Target, a bacterial GYD domain-containing protein: MPAFITLVNFTDQGARSIKDSPERFEAYKALAEGLGVTVKSVHWTQGPYDLVLITEGPEEGAMLSALKMAQLGNVRTQTMRGYSASEMRGFVKKLG

Starting antibody Fv: VH: QVQLVQSGAEVKKPGASVKVSCKASGYTFTKYTIHWVRQAPGQGLEWMGYIYPEDGDTKYHQNFKDRVTMTRDTSISTAYMELSRLRSDDTAVYYCARALARSPRFLFLAYWGQGTTVTVSS VL: DIVMSQSPSSLSASVGDRVTITCKSSQSLYDSKFGMNFLAWYQQKPGKSPKLLIYWADNRKSGVPDRFSGSGSGTDFTLTISSLQPEDFATYYCQQAYDGATFGQGTKLEIK

Predicted complex (target, then binder):
């Protein structure tokens, strides 16, 4: 399954309603699960980002869940396609 | 794979009680609500309530709250629904269903058992 | 209880047809805290358990064919099947998830 690491910042709207953030995450998680995307971990963070997600699932589901959350206006995201150590060993074998 | 396997058909007399089991597999049983929904012959779906297996907390629909008891046994990943003081109009198929999401606030029923027919007749 | 009313109660259609089913709730299902409408659609074939098709009004569950779509907001919701297939003949239920759960009475979709 494809993996994704998503770095999240709250918009002004999202920050003003910060008390809702844990419940908004649970709604996102339900949305994602219905699209075949599993949330592997979530952390609210200090520093340049406000929240970090690790997810696994089909690329279409990951994109759709991200777009649906973007429409709500509480977050801005940057997403990276991730590879496990096992997957990386597989690529290394193909280098010869 | 999420599976919910229910106990077999029951025939009861008015005034009796019935207890239906729902054995869950393929997920962490304690982390998702189990809902009970019934369907009388030729009729629609009627939500009865749910149990949250982690702490045993329940929510019952007002029409059933005086007669329904929902319990679970986390050691065998099984939920139970007991309906007492049965009437003939309790004849229905009773389904268990697991919520899509872990939060008990999001009542979308993603996985369903096969149903248990309960017949109440004198 | 939030009352859910479906229309029509039944309809006949042919393979390839576009079909719409409507659902009305007695109060708004929109929750501004989440920005979402707490409405689901289910399919049930005779002798089978219901199957979740759509959740939060317009989100198609994984594995559900693209021809199924949900729309609407507040109190008025629609399920659309864009090109009816033989396996789509079934009874369809809407369900509110705003306060407890309440199902509509169902819409039976029959082959013409």
């Amino acid at each position: 399954m494809p993996a994704f690491i998503t770095l999240v910042n709250f918009t002004d709207q999202g920050a003003r309603s910060i008390k809702d953030s844990p419940e908004r995450f649970e709604a996102y998680k339900a949305l994602a699960e219905g699209l075949g995307v599993t949330v592997k971990s979530v952390h609210w963070t200090q520093g340049p980002y406000d929240l970090v997600l690790i997810t696994e699932g089909p690329e279409e589901g990951a994109m759709l869940s991200a777009l649906k959350m973007a429409q709500l206006g509480n977050v801005r995201t940057q997403t990276m396609r991730g590879y496990s150590a096992s997957e990386m060993r597989g690529f290394v074998k193909k280098l010869g | 794979q999420v599976q919910l396997v229910q106990s077999g058909a029951e025939v009861k007399k008015p005034g009796a009680s019935v207890k239906v089991s729902c054995k869950a597999s393929g997920y962490t049983f304690t982390k998702y609500t189990i809902h009970w929904v019934r369907q009388a012959p030729g009729q629609g779906l009627e939500w009865m309530g749910y149990i949250y297996p982690e702490d045993g907390d329940t929510k019952y629909h007002q029409n059933f709250k005086d007669r329904v008891t929902m319990t679970r046994d986390t050691s065998i990943s099984t939920a139970y629904m007991e309906l007492s003081r049965l009437r003939s109009d309790d004849t229905a198929v009773y389904y268990c269903a697991r919520a899509l999401a872990r939060s008990p606030r999001f009542l979308f029923l993603a996985y369903w058992g096969q149903g248990t027919t309960v017949t109440v007749s004198s | 209880d939030i009352v859910m009313s479906q229309s029509p109660s039944s309809l006949s259609a042919s393979v390839g047809d576009r079909v719409t089913i409507t659902c009305k709730s007695s109060q708004s299902l929109y929750d501004s805290k989440f920005g979402m409408n707490f409405l689901a659609w289910y399919q049930q074939k005779p002798g089978k358990s219901p199957k979740l098709l759509i959740y939060w009004a317009d989100n198609r569950k994984s594995g559900v064919p693209d021809r199924f779509s949900g729309s609407g907001s507040g109190t008025d919701f629609t399920l659309t099947i864009s090109s009816l297939q033989p396996e789509d003949f079934a009874t369809y239920y809407c369900q509110q998830a705003y306060d407890g759960a309440t199902f509509g009475q169902g819409t039976k979709l029959e082959i013409k």

The site is mostly helical. Small and hydrophobic residues, including Ala27, Ala30, Leu31, Gly34 and Leu35, lie among the charged side chains of Glu23, Glu26, Lys29, Glu33 and Lys68. Target residues have no prefix, while H: and L: mark the binder's heavy and light chains, each numbered sequentially. All structures and outcomes here are a model's predictions, plausible but untested by experiment. Each variant is compared with its parent, the best design at that point.

## Variant 1

H:Leu100Val and H:Phe106Tyr alter two CDR-H3 residues: the leucine rests on Gly34, and the phenylalanine covers Glu26 and Ala27. The variant ranks far worse than the parent and has no reliable placement on the target. Valine may be too short, or the added hydroxyl may fit poorly, but the two effects cannot be separated.

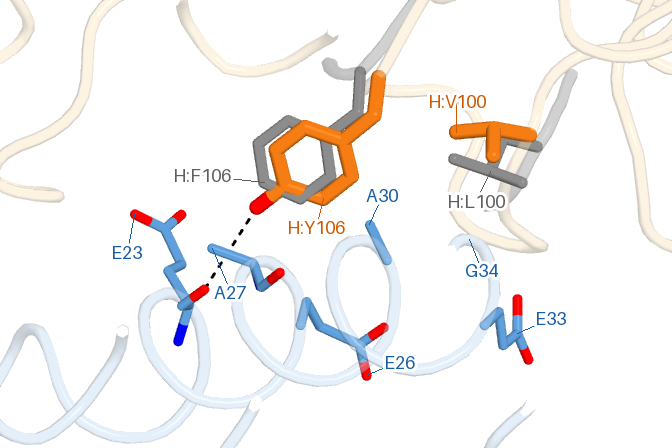
H:Leu100Val and H:Phe106Tyr near Glu26, Ala27 and Gly34, with old side chains in gray, new ones in orange and target residues in blue. Throughout, dashed lines are the polar contacts of just the one model drawn; some don't hold up in repeat predictions, and the text doesn't count them.

## Variant 2

H:Leu100Met changes only the leucine over Gly34. The mutation is predicted to be harmless, with no gain, and the parent stays. Methionine grazes Ala30, Glu33 and Gly34, while L:Lys33 loses its packing against Glu23 and L:Lys61 against Gly34. Leucine's exact shape seems unnecessary here.

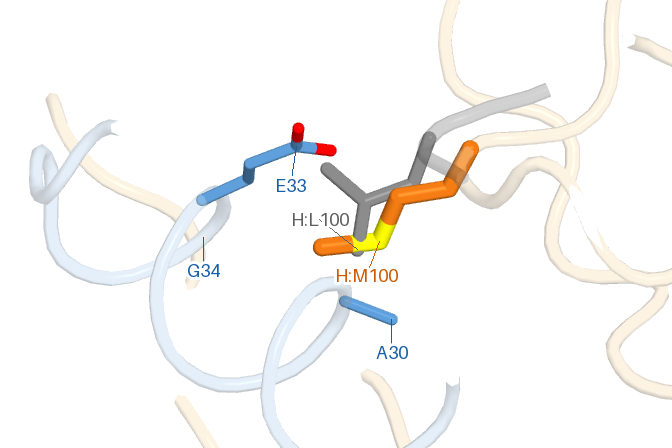
H:Leu100Met beside Ala30, Glu33 and Gly34.

## Variant 3

H:Ala101Asp replaces the CDR-H3 alanine that meets Ala30, and H:Phe106Gln replaces the ring over Glu26 and Ala27. Together they score far below the parent, and the model cannot settle on a complex. Both put polar groups at packing contacts, so the cost of shedding water is a plausible cause for either.

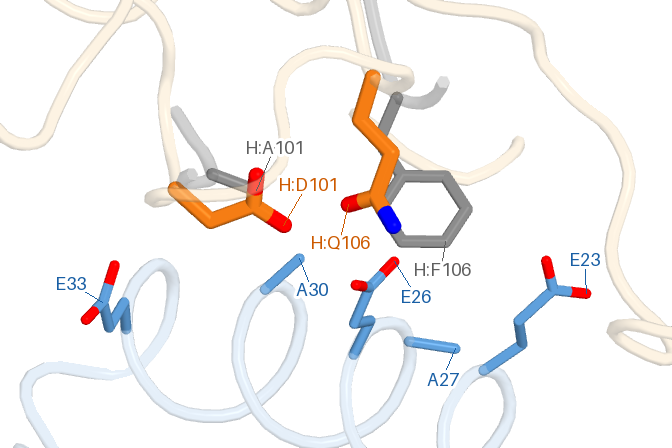
H:Ala101Asp and H:Phe106Gln near Glu26, Ala27 and Ala30.

## Variant 4

H:Ser103Asn in CDR-H3 comes with L:Gly35Glu in CDR-L1. The serine only brushes Glu26, as the glycine does Leu72. This variant ranks far better and becomes the parent.

H:Asn103 hydrogen bonds to Glu26, and L:Glu35 to Asn74 in a target loop. H:Arg102 gains a backbone hydrogen bond to Glu33 and no longer sits close to the like charge of Lys29, although the salt bridge from L:Lys33 to Glu23 and the packing of L:Lys61 against Gly34 disappear. Longer polar side chains probably reach partners that the small residues miss, but each mutation's share is unknown.

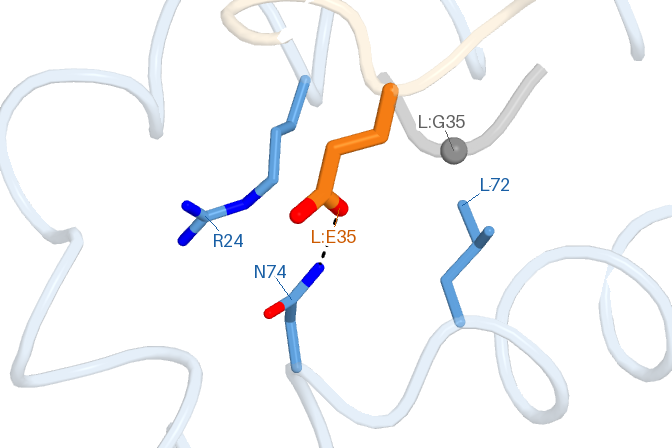
L:Gly35Glu with Arg24, Leu72 and Asn74.

## Variant 5

H:Phe106Leu and L:Trp56Asp replace two aromatic residues. The phenylalanine lies against Glu26, Ala27 and Ala30, and the CDR-L2 tryptophan against Ala27, Ala30 and Leu31. The pair is expected to hurt badly, and no dependable binding geometry emerges. A likely explanation is less cover for the alanines, a carboxylate facing a nonpolar patch, or both.

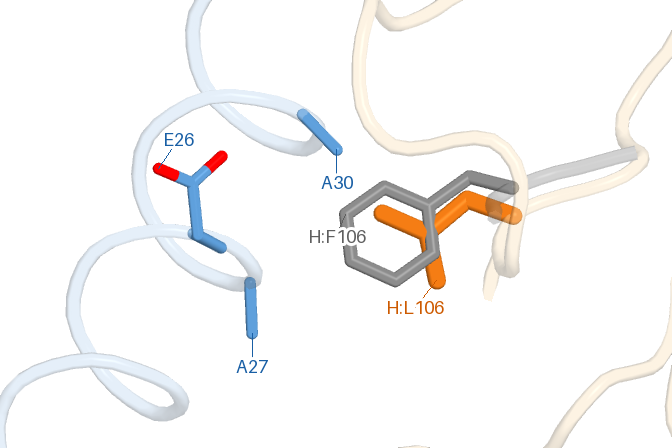
H:Phe106Leu beside Glu26, Ala27 and Ala30.

## Variant 6

H:Ala101Tyr changes the contact with Ala30, while L:Asn59Tyr changes a CDR-L2 residue lying against Leu31 and Lys68. The result scores far below the parent, with the antibody's position left uncertain. One or both sites may lack room for a large ring.

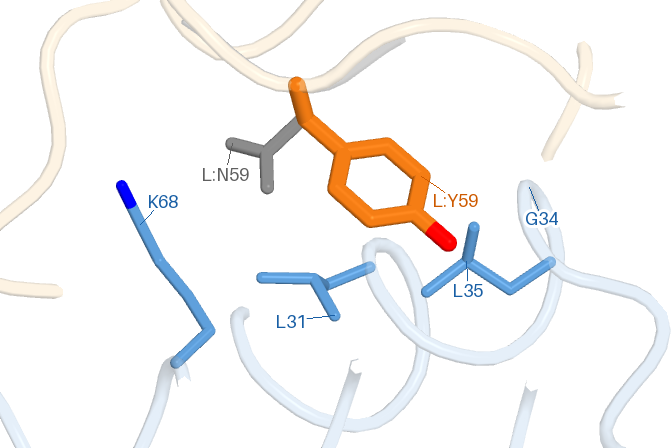
L:Asn59Tyr, overlaid on the parent's pose, near Leu31, Gly34, Leu35 and Lys68.

## Variant 7

L:Lys33Arg and L:Tyr55Arg introduce two arginines. The CDR-L1 lysine touches Asp20 and Glu23. The framework tyrosine sits against Leu31 and Gly34 and hydrogen bonds to the Leu31 backbone. The combination is predicted to be very harmful and yields no trustworthy pose. Putting a charge beside Leu31 is the more drastic chemical change, though the lysine mutation may also contribute.

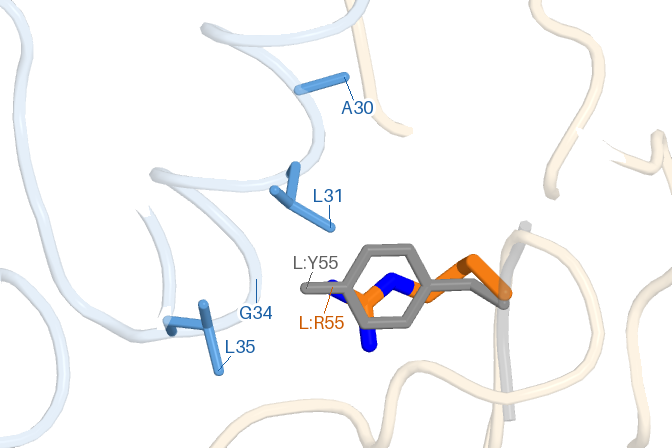
L:Tyr55Arg with Ala30, Leu31, Gly34 and Leu35.

## Variant 8

H:Arg102His replaces a CDR-H3 arginine that has a salt bridge and a backbone hydrogen bond to Glu33. L:Tyr55Leu replaces the tyrosine at Leu31 and Gly34. The variant ranks far worse. Histidine hydrogen bonds to Lys29 instead, leucine only skims Ala30, and L:Lys61 regains its packing against Gly34. The new contacts probably fail to make up for those surrendered at the two positions.

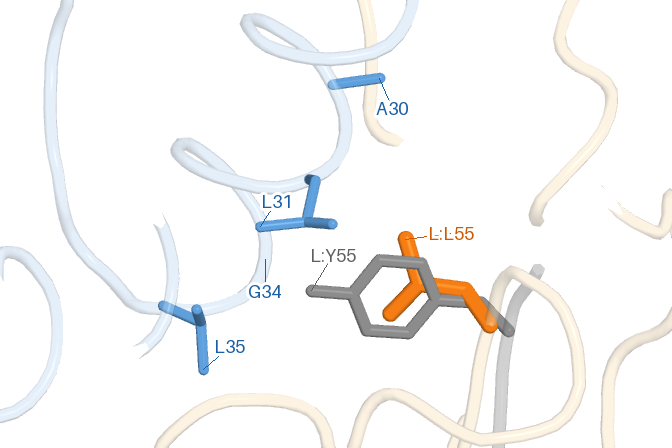
L:Tyr55Leu near Ala30, Leu31, Gly34 and Leu35.

## Variant 9

H:Arg102Ser and H:Arg105Glu remove two CDR-H3 arginines, the first paired with Glu33 and the second without a consistent target partner. The variant scores above the parent, and both mutations carry forward.

H:Ser102 keeps the backbone hydrogen bond to Glu33 and adds side-chain hydrogen bonds to Lys29 and Glu33. H:Glu105 still has no consistent partner. A small hydroxyl that can donate and accept may suit these neighboring opposite charges better than arginine does, though the loop's reduced positive charge could also matter.

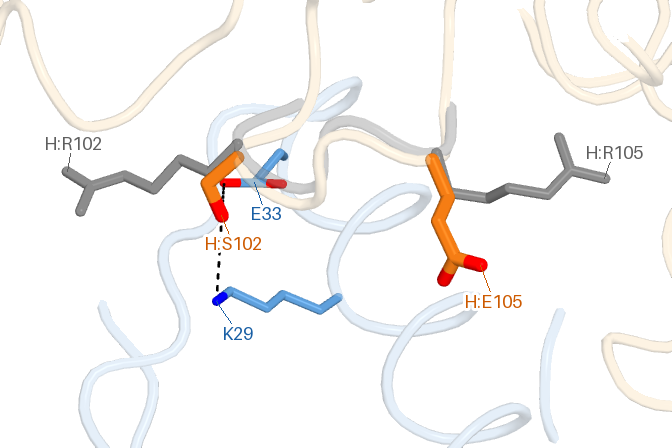
H:Arg102Ser and H:Arg105Glu with Lys29 and Glu33.

## Variant 10

H:Ser102Arg and L:Glu35Gly restore two starting residues, replacing the serine bonded to Lys29 and Glu33 and the glutamate bonded to Asn74. This is expected to hurt. Arginine retains only the backbone bond to Glu33, glycine scarcely reaches Arg24 and Leu72, and H:Glu105 now lies near the like charge of Glu23. Lost hydrogen bonds and added repulsion could both explain the decline.

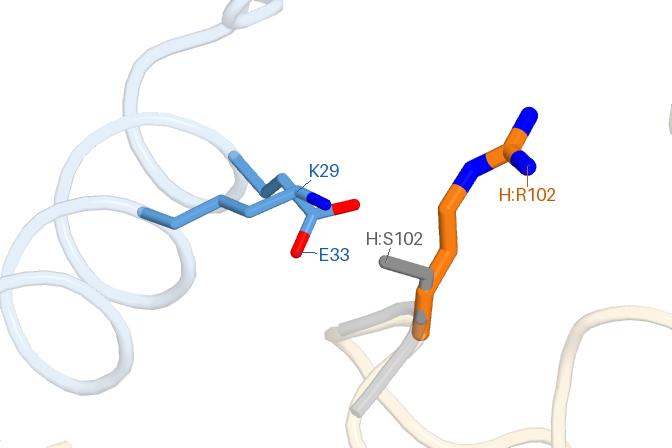
H:Ser102Arg beside Lys29 and Glu33.

## Variant 11

L:Lys61Arg changes a CDR-L2 residue in glancing contact with Gly34. It scores about level with the parent and is not kept. Arginine's contact is equally faint, as might be expected for a charge-preserving swap at the rim.

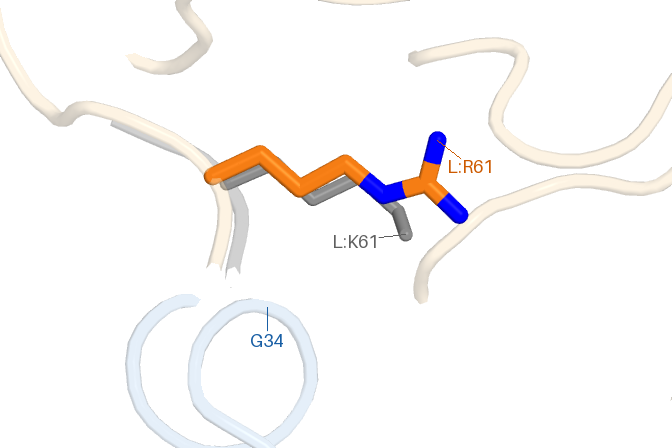
L:Lys61Arg near Gly34.

## Variant 12

L:Tyr55Gln and L:Trp56Leu replace adjacent rings that together cover Ala27, Ala30, Leu31 and Gly34, with the tyrosine also bonded to the Leu31 backbone. The pair is predicted to be harmless but no improvement, so the parent stays.

Glutamine hydrogen bonds to the Ala30 backbone, and leucine makes no persistent contact. Keeping a bond to the target backbone may compensate in part, but the contacts do not explain why losing so much packing costs so little.

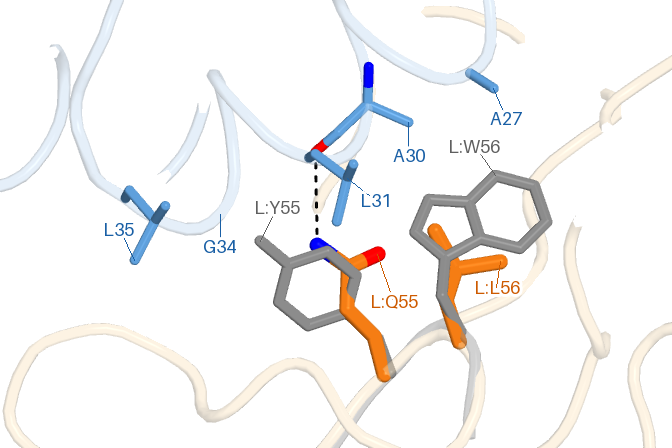
L:Tyr55Gln and L:Trp56Leu with Ala27, Ala30, Leu31 and Gly34.

## Variant 13

L:Phe34Arg replaces the CDR-L1 ring that rests on Glu23 and Ala27. The variant ranks about the same, leaving the parent in place. Arginine lies against the same two residues, which suggests that its long side chain can stand in for the ring.

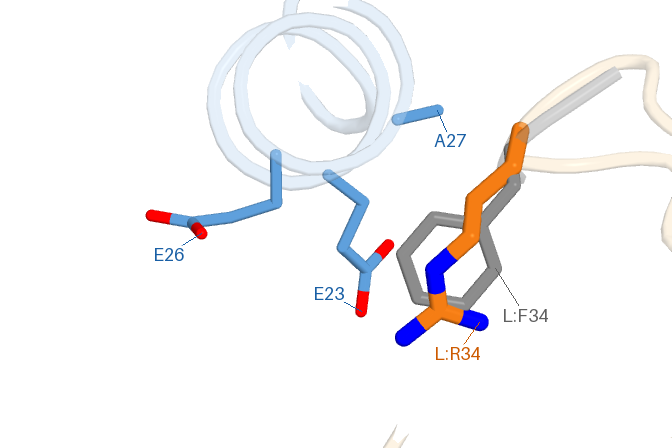
L:Phe34Arg beside Glu23, Glu26 and Ala27.

## Variant 14

H:Leu100Ile alters the residue over Gly34, and H:Asn103Ser replaces the asparagine bonded to Glu26. The variant scores below the parent. Isoleucine still meets Gly34, whereas serine hardly reaches Glu26. The missing hydrogen bond is a plausible cause, though isoleucine's branching near the backbone may also carry a cost.

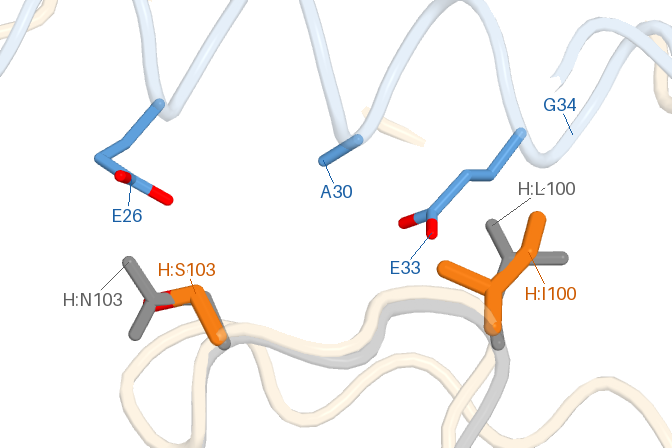
H:Leu100Ile and H:Asn103Ser with Glu26, Ala30, Glu33 and Gly34.

## Variant 15

L:Asn59Thr changes the asparagine that touches Leu31 and Lys68 and hydrogen bonds to the latter. The mutation is predicted to be helpful, and this variant becomes the parent. Threonine gives up that bond and nestles against Leu35 and Lys68, while neighboring L:Asp58 gains a salt bridge to Lys68. Its methyl group probably suits Leu35, and the lysine may be freer to pair with the aspartate.

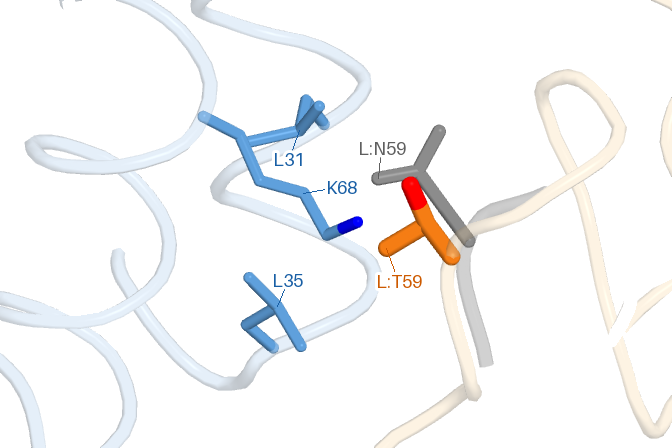
L:Asn59Thr among Leu31, Leu35 and Lys68.

## Variant 16

H:Ser102Thr adds a methyl group to the serine that bonds to Glu33 through both backbone and side chain. It ranks about even with the parent and is not adopted. Both bonds persist, although H:Tyr32 in CDR-H1 loses its own hydrogen bond to Glu33. Either small hydroxyl residue appears to serve.

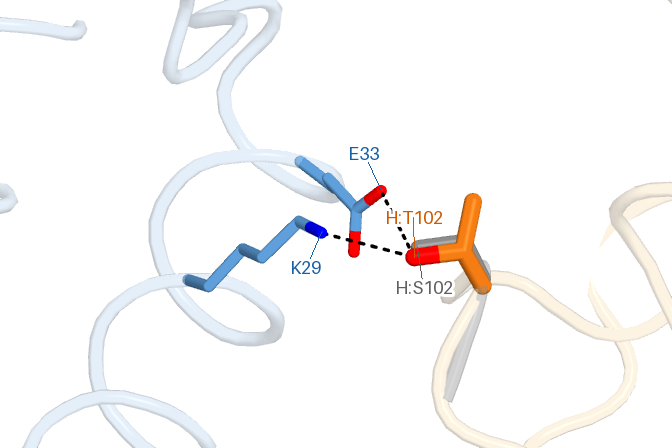
H:Ser102Thr near Lys29 and Glu33.

## Final design and site preferences

The best design overall is variant 15: VH: QVQLVQSGAEVKKPGASVKVSCKASGYTFTKYTIHWVRQAPGQGLEWMGYIYPEDGDTKYHQNFKDRVTMTRDTSISTAYMELSRLRSDDTAVYYCARALASNPEFLFLAYWGQGTTVTVSS VL: DIVMSQSPSSLSASVGDRVTITCKSSQSLYDSKFEMNFLAWYQQKPGKSPKLLIYWADTRKSGVPDRFSGSGSGTDFTLTISSLQPEDFATYYCQQAYDGATFGQGTKLEIK

It carries H:Arg102Ser, H:Ser103Asn, H:Arg105Glu, L:Gly35Glu and L:Asn59Thr. It ranks far better than the start, and its interface is predicted with confidence.

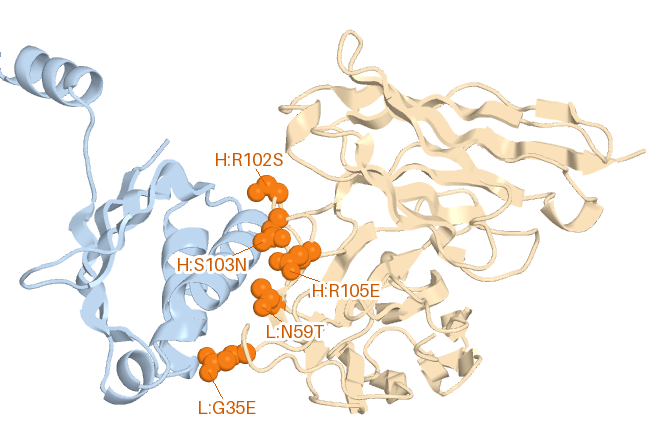
The final complex, with the target in pale blue, the binder in pale orange and side chains that differ from the start as orange spheres.

The predictions favor nonpolar cover for the helix face from Ala27 to Gly34. This comes from H:Leu100, the small H:Ala101 and the rings of H:Phe106, L:Phe34, L:Tyr55 and L:Trp56, with L:Met36 also touching Ala27. There is some latitude: H:Leu100Met, L:Phe34Arg and the combination of L:Tyr55Gln with L:Trp56Leu are tolerated.

Around that patch, they favor polar side chains that reach a partner: serine or threonine at H:102 for Glu33, asparagine at H:103 for Glu26, and glutamate at L:35 for Asn74. The gains behind these preferences all come from paired mutations. The one isolated gain is the compact threonine at L:59, against Leu35 and beside the salt bridge from L:Asp58 to Lys68. Nearby, L:Ser62 keeps a backbone-to-backbone hydrogen bond with Gly34.

The predictions argue against charge or bulk at H:101, a large ring at L:59, arginine or leucine at L:55, aspartate at L:56, and replacing H:Phe106 with tyrosine, glutamine or leucine. Each appears only in a double mutant that ranks far worse, so they are risks to avoid whose individual costs remain unknown.